# Side-chain changes in a minibinder for a gp18 domain protein

The target is a cyanophage baseplate Pam3 plug gp18 domain-containing protein from Enterobacterales; the sequence used here may be one domain of it. Its binding site combines strands with neighbouring loops, which a 93-residue minibinder meets mainly through its first two helices.

Target sequence: MPLSRGSAYCRFRIQLGDHYLVIRLRWLTLYGYFCVDIHEQGQPVACGRALHPGVDLLAGLNNNLGKLVLRGATPTISNLGVDNKLEWIPNE

Starting binder: HLSPEQAREMLRMFRGILIEIYEIIKAGEVTEKMRKQFIRLLREIRIALIRHFKGNPRAEELLRAVLMLLDVLENGNYDVDWKEIEEILAKDN

Folding the sequences together gives this model.
Amino acid sequence: MPLSRGSAYCRFRIQLGDHYLVIRLRWLTLYGYFCVDIHEQGQPVACGRALHPGVDLLAGLNNNLGKLVLRGATPTISNLGVDNKLEWIPNE
Amino acid sequence: HLSPEQAREMLRMFRGILIEIYEIIKAGEVTEKMRKQFIRLLREIRIALIRHFKGNPRAEELLRAVLMLLDVLENGNYDVDWKEIEEILAKDN
Repeated sequence: MPLSRGSAYCRFRIQLGDHYLVIRLRWLTLYGYFCVDIHEQGQPVACGRALHPGVDLLAGLNNNLGKLVLRGATPTISNLGVDNKLEWIPNE
Repeated sequence: HLSPEQAREMLRMFRGILIEIYEIIKAGEVTEKMRKQFIRLLREIRIALIRHFKGNPRAEELLRAVLMLLDVLENGNYDVDWKEIEEILAKDN
């Protein structure tokens, strides 16, 4: 049976200052949470990051994009983008 | 209120999840743990489809597939229209 890798996702694009990022949210059906991949111009910026409230999706990466943090409720299929929001915190 | 782009992307994700569940059911690989997980997930998708996609014809199709898959998993009713489920899931969003 083929793995369902890459089939249960949505993509959206965000502008962070001069950087145009593509964000891919993958639902991990057997684990019950979202996994995030971020690309800029086809190049990976962050891959395989769990989407949890208060966690910086850009943490520990050698980049100058600042922080990208989910605020609000723990995301579920039914509440995504309703009870929570991605917040960008630019570098100083 | 979802933009048209956001709606298309979310429906793609729901379709992908339904395909995953459908394939595991058809392969005879559903464990009791998976059955409970899939029921909860299908109920979440049902809520999202009703709440955020009012009047969207594609969302109405996916909802029919969700309801049939729930009938299989909750009630053990395998006498659902599998052909319709396959046709719904085969469509590009």

Changes in binding are judged from computed structures, so both contacts and outcomes are predictions rather than laboratory measurements. Every change is in the binder, and each mutant is built on and compared with the working design, the best one so far.

## Helix 1 and the binder's periphery

The E9K/F14A mutant is predicted to engage the target far less strongly than the starting design. Binder E9 forms a salt bridge with target R11 and hydrogen-bonds to its backbone, while binder F14 rests on target I77. The mutant cannot be placed reliably on the target. Charge repulsion and lost hydrophobic packing are both plausible causes.

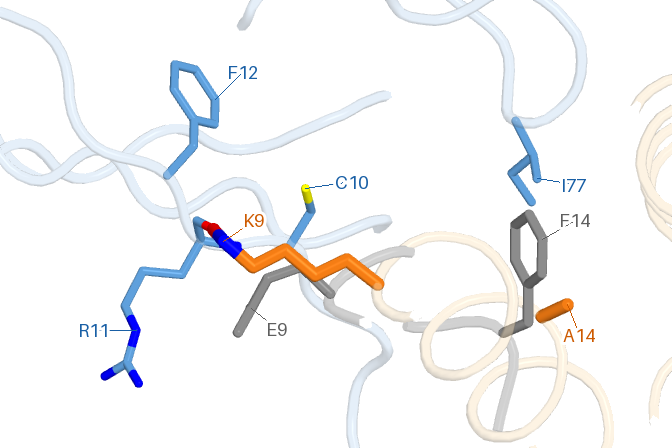
E9K and F14A near target C10, R11 and I77, with old side chains gray, new ones orange and target residues blue. Dashes in these pictures mark polar contacts in a single prediction; the text follows the consensus of the predictions, so the two can differ.

Think of G16E as neutral for predicted binding. Glycine only grazes target S7 and A8, whereas glutamate lies against both and reaches target G6. Hydrogen bonds also appear elsewhere, yet the added contacts bring no clear benefit, and glycine stays.

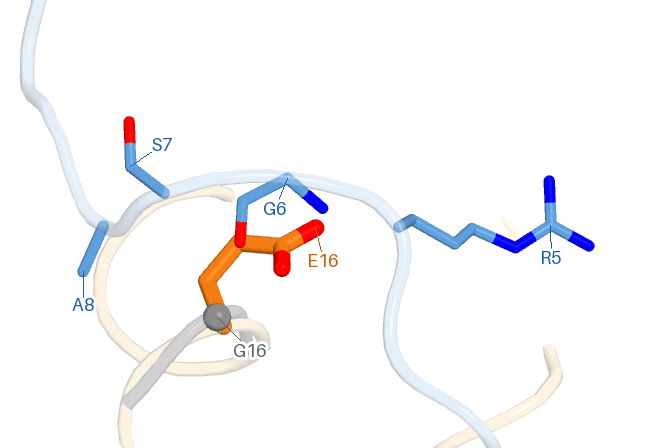
G16E beside target G6, S7 and A8.

According to the prediction, E9L with M10Y makes the binder far worse at holding the target. No dependable binding arrangement emerges. Leucine cannot form the salt bridge to target R11, and tyrosine adds bulk where methionine just brushes target C10; either could be responsible.

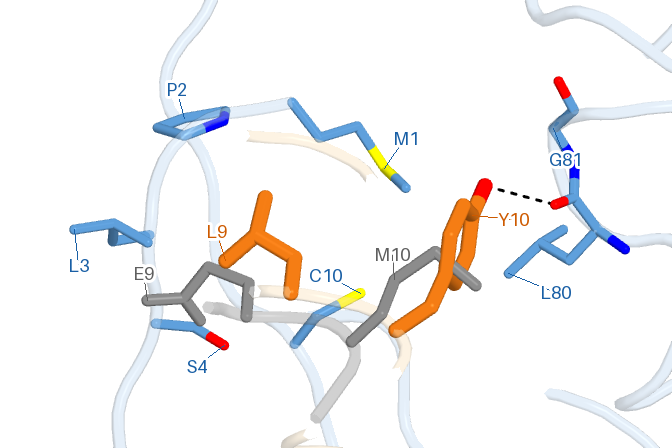
E9L and M10Y with target L3, C10, L80 and G81.

The K54R mutant is expected to engage the target about as strongly as the working design. Neither side chain makes a lasting target contact from this binder loop, and the charge is conserved.

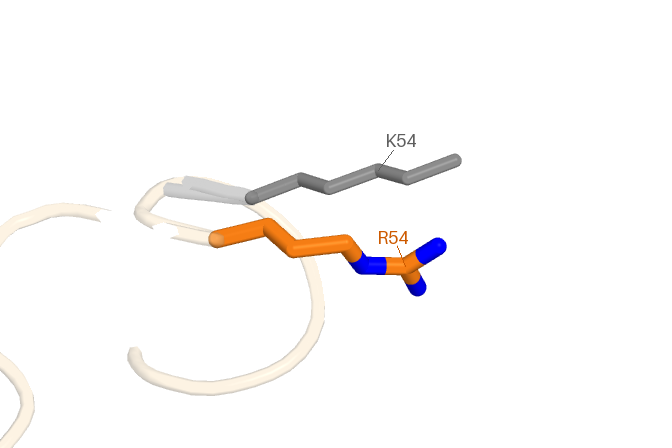
K54R, with no target residue close enough to be drawn.

A27M counts as a neutral change for modelled binding. Like alanine, methionine at this helix 1 position finds no steady partner on the target, although binder M13 gains a contact with target I77.

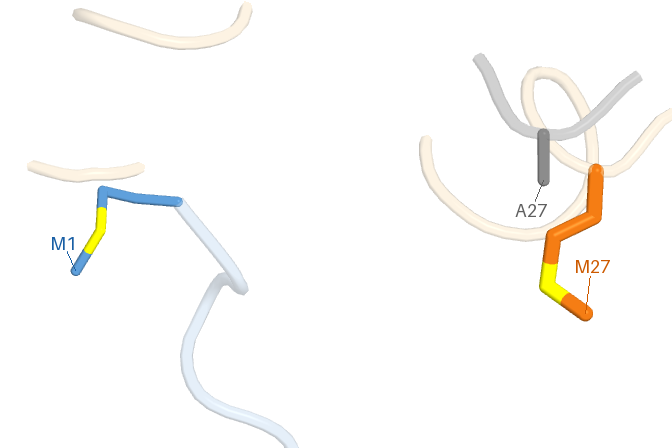
A27M with target M1.

## The strands and their flanking loops

In the prediction, G16W makes the binder worse at holding the target. Its placement becomes uncertain. Since flexible glutamate is tolerated here, the space beside target S7 and A8 probably has trouble accommodating a large, rigid ring.

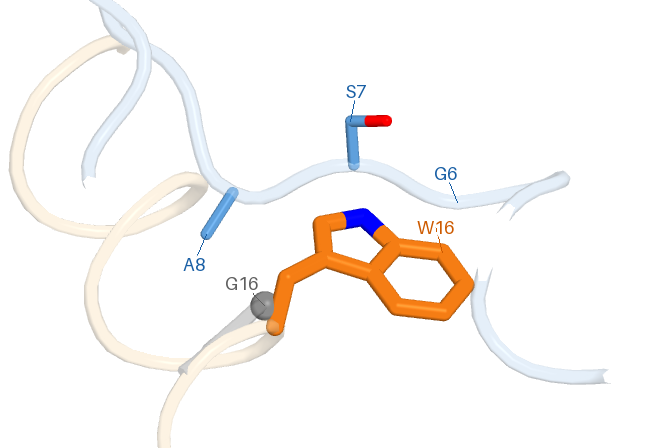
G16W beside target G6, S7 and A8.

The M13L/G16Q mutant is computed to engage the target about as strongly as the working design. Leucine covers the same patch as methionine, formed by target A8, Y9, C10 and F34, suggesting that either hydrophobic side chain serves. Glutamine settles against target A8, again consistent with room for a flexible chain at binder position 16.

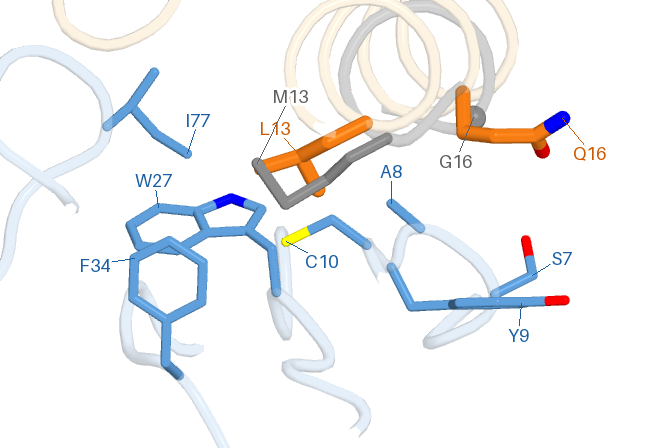
M13L and G16Q against target A8, Y9, C10 and F34.

Think of E23R with L41H as neutral for predicted binding. Arginine hydrogen-bonds to the backbone of target L3 and S4, where glutamate has no stable contact. On helix 2, histidine keeps leucine's packing against target W27, T29 and I77 and adds a hydrogen bond to the T29 backbone. The new bonds may only repay the cost of taking polar groups out of water.

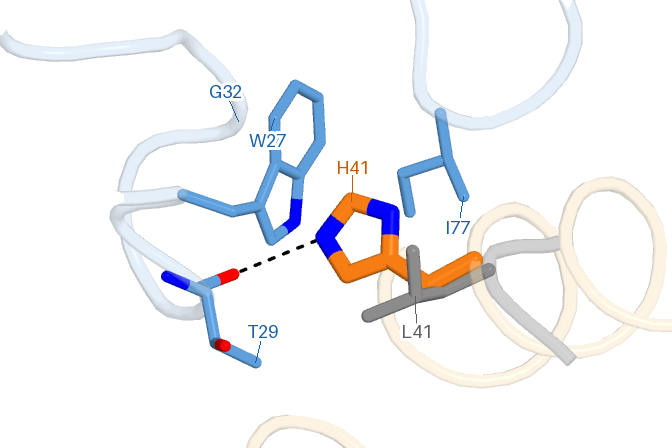
L41H among target W27, T29, G32 and I77.

According to the prediction, E9L with R12E leaves the binder worse at holding the target. Its position is unresolved, and leucine again cannot pair with target R11. The loss is smaller than with E9L/M10Y, perhaps because replacing binder R12 removes a positive charge near target R11, or because M10Y carries a cost of its own.

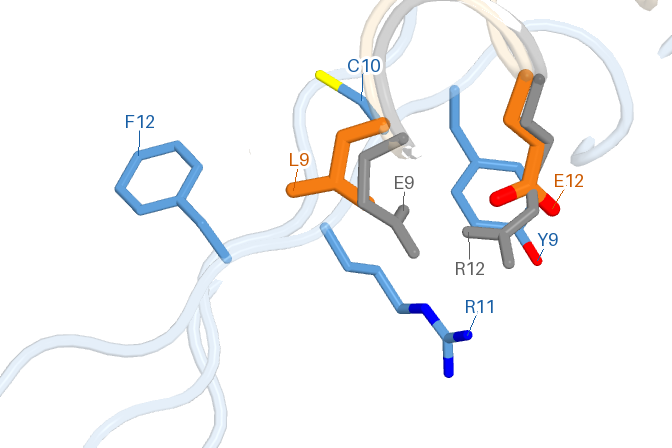
E9L and R12E, laid onto the earlier design's pose, near target Y9, C10 and R11.

The I17W/E23L mutant is predicted to engage the target far less strongly than the working design. Binder I17 nestles against target W27 and I77, whereas binder E23 has no steady partner. Crowding by tryptophan is therefore the likelier cause, though there is no trustworthy complex to inspect.

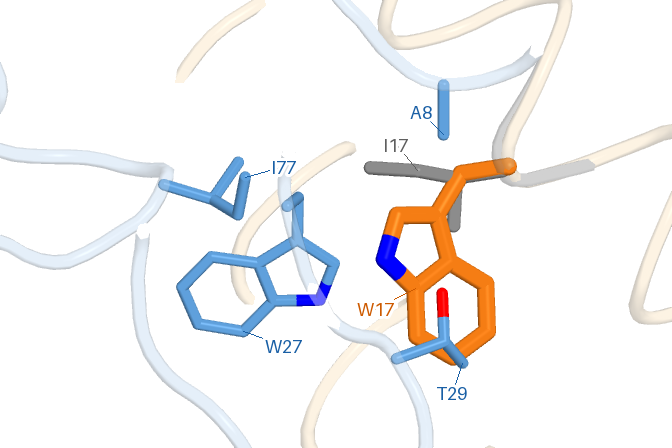
I17W, laid onto the earlier design's pose, near target A8, W27, T29 and I77.

Regard G16S with E20K as a large downgrade to computed binding. Binder E20 hydrogen-bonds to target T29, and lysine cannot replace it as an acceptor. Position 16 tolerates side chains larger than serine, so suspicion falls on E20K, but the changes are not separated and the mutant's placement is unreliable.

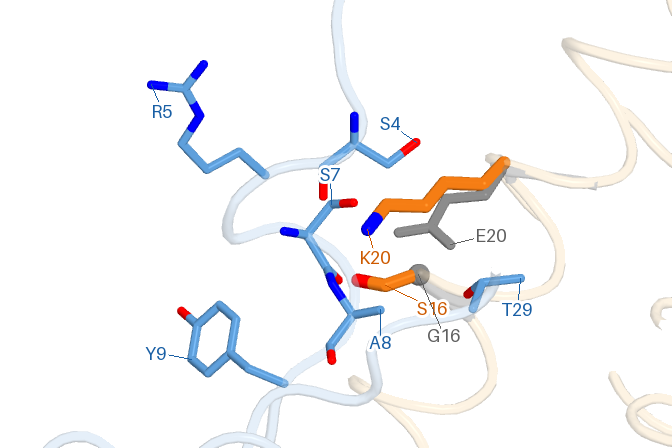
E20K and G16S, laid onto the earlier design's pose, near target R5, S7, A8 and T29.

By the prediction, E9R with E44A makes the binder far worse at holding the target. No convincing complex results. Arginine would face a like charge in target R11, while alanine cannot make the hydrogen bonds of binder E44 to target T76 and S78. Both losses may contribute.

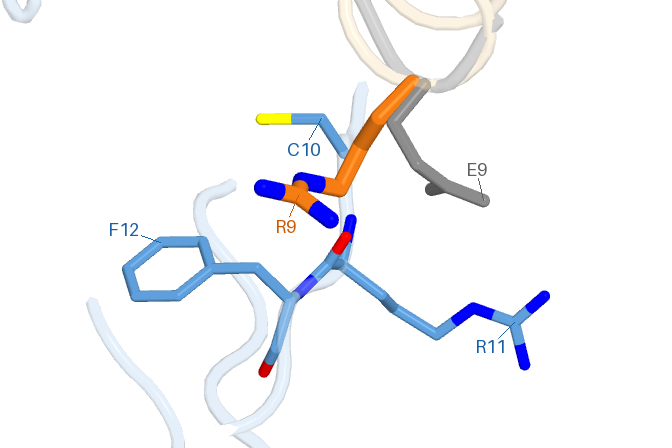
E9R, laid onto the earlier design's pose, near target C10, R11 and F12.

## Helix 2 and the loop around target S78

The I47M mutant is expected to engage the target about as strongly as the working design, still the starting sequence. Methionine gives up isoleucine's contact with target S78, and binder E44 loses its bond to that residue's backbone. Binder A48 now touches target S78, which may compensate.

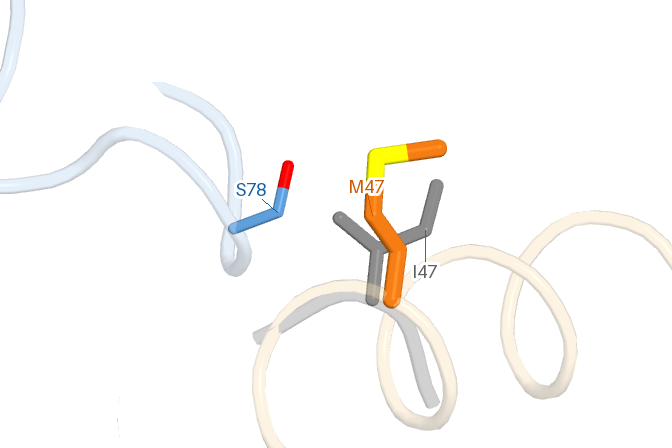
I47M near target S78.

Think of H52R as a large upgrade to predicted binding. Histidine lies against target V82; arginine keeps that contact and also hydrogen-bonds to the backbone of target L80. Its length and hydrogen-bond donors suit a loop's exposed carbonyl, which probably explains the gain, even though binder I47 loses its packing with target S78. H52R enters the working design.

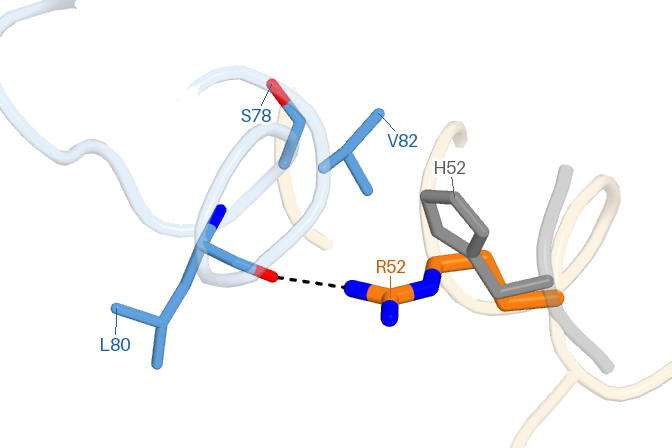
H52R beside target S78, L80 and V82.

According to the prediction, A48K with L89H makes the binder far worse at holding the target. Lysine presses against target S78, which alanine only skims. On helix 4, histidine loses leucine's contact with target L3. Binder Y22 also parts from target L3, binder Q6 from target F12, and binder Q37 from the backbone of target L30. Such scattered losses suggest a shifted interface, which either change might cause.

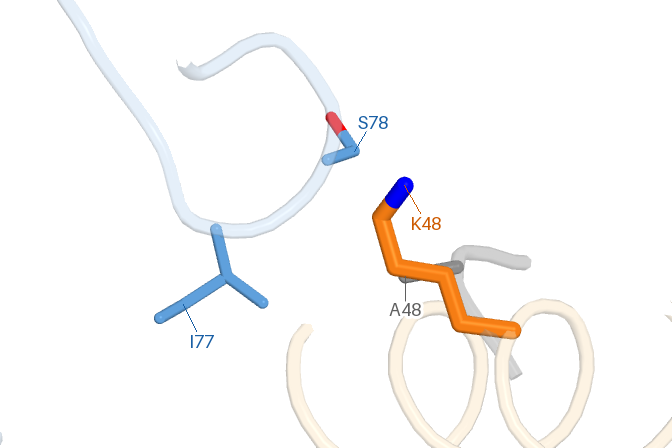
A48K beside target I77 and S78.

## Around target W27, L30 and the N-terminal loop

The E23G/I24Y mutant is predicted to engage the target more strongly than the working design. Binder position 23 hardly meets the target before or after the change. Tyrosine, however, reaches target L30, where isoleucine has no lasting contact. Covering this hydrophobic loop residue is the likelier benefit, though glycine may contribute. Both changes are carried forward.

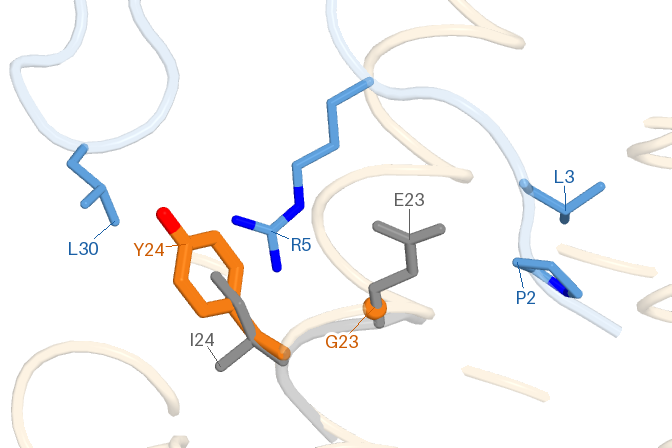
E23G and I24Y with target L3, R5 and L30.

L41N with E44Q amounts to an upgrade in modelled binding. Asparagine retains leucine's packing against target W27 and I77 while hydrogen-bonding to W27 and the backbone of target T29. Glutamine trades glutamate's bonds to target T76 and S78 for one to the I77 backbone. Binder E20 and I21 now rest on target T29, although binder Q37 loses its backbone bond. Histidine at position 41 also bonds to target T29 in a neutral mutant, so the difference may lie in the W27 bond, asparagine's smaller size or the glutamine. Both changes join the working design.

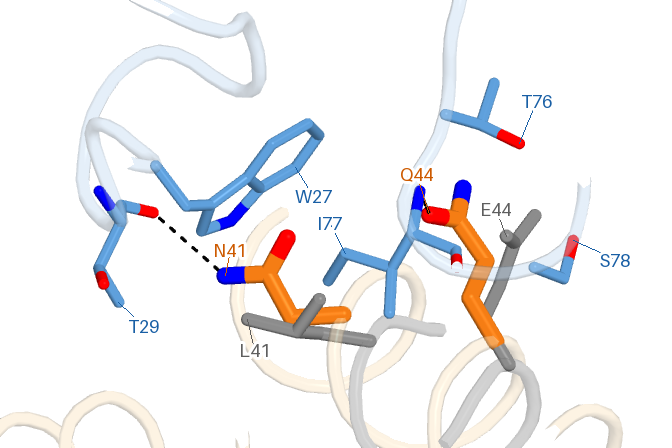
L41N and E44Q among target W27, T29, T76, I77 and S78.

In the prediction, I17N with F38I makes the binder far worse at holding the target. Asparagine only grazes target W27 and I77, against which isoleucine fits closely. At binder position 38, isoleucine keeps phenylalanine's contact with target L30 but not T29. Binder N41 and Q44 also lose interactions with target I77, suggesting that the smaller side chains loosen the hydrophobic centre.

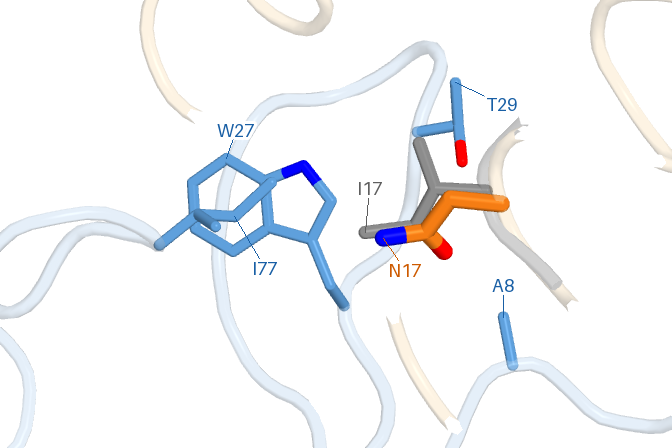
I17N near target A8, W27, T29 and I77.

The Y22F mutant is computed to engage the target about as strongly as the working design. Both rings lie on target L3, so the hydroxyl appears dispensable. Tyrosine stays.

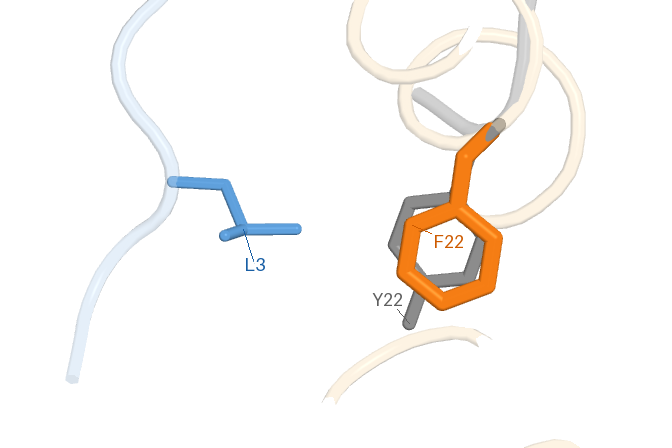
Y22F beside target L3.

## The interface as a whole

The best design carries E23G, I24Y, L41N, E44Q and H52R. It is predicted to bind far better than the start, with a confidently modelled interface.

Final binder: HLSPEQAREMLRMFRGILIEIYGYIKAGEVTEKMRKQFIRNLRQIRIALIRRFKGNPRAEELLRAVLMLLDVLENGNYDVDWKEIEEILAKDN

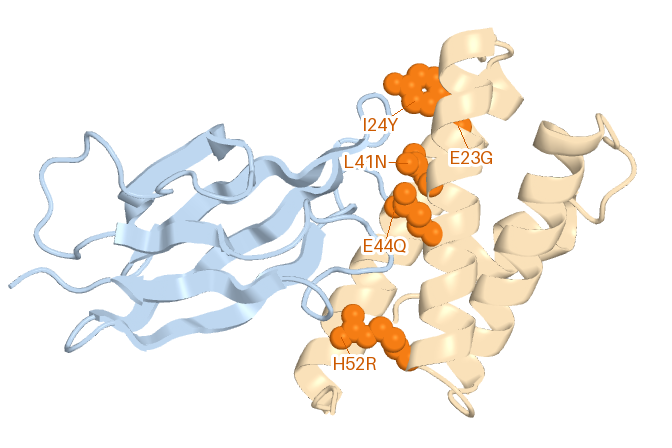
The final complex, with the target pale blue, the binder pale orange and side chains that differ from the start as orange spheres.

The predictions favor a closely fitted hydrophobic centre: methionine or leucine at binder position 13 over target Y9, C10 and F34, isoleucine at 17 against target W27 and I77, and phenylalanines at 14 and 38. At the edges, they favor binder Y24 on target L30, and binder L89 with an aromatic ring at 22 on target L3.

Around this packing, they favor well-placed polar groups: binder E9 opposite target R11, binder E20 at target T29, the binder amides N41 and Q44 facing target W27 and I77, and binder R52 reaching the backbone of target L80. Only the arginine's benefit is isolated by a single change; most other preferences rest on paired changes.

The predictions argue against a bulky ring at binder position 16 and, less directly, against tryptophan or asparagine at 17, loss of the acid at 9, lysine at 20 or 48, and histidine at 89.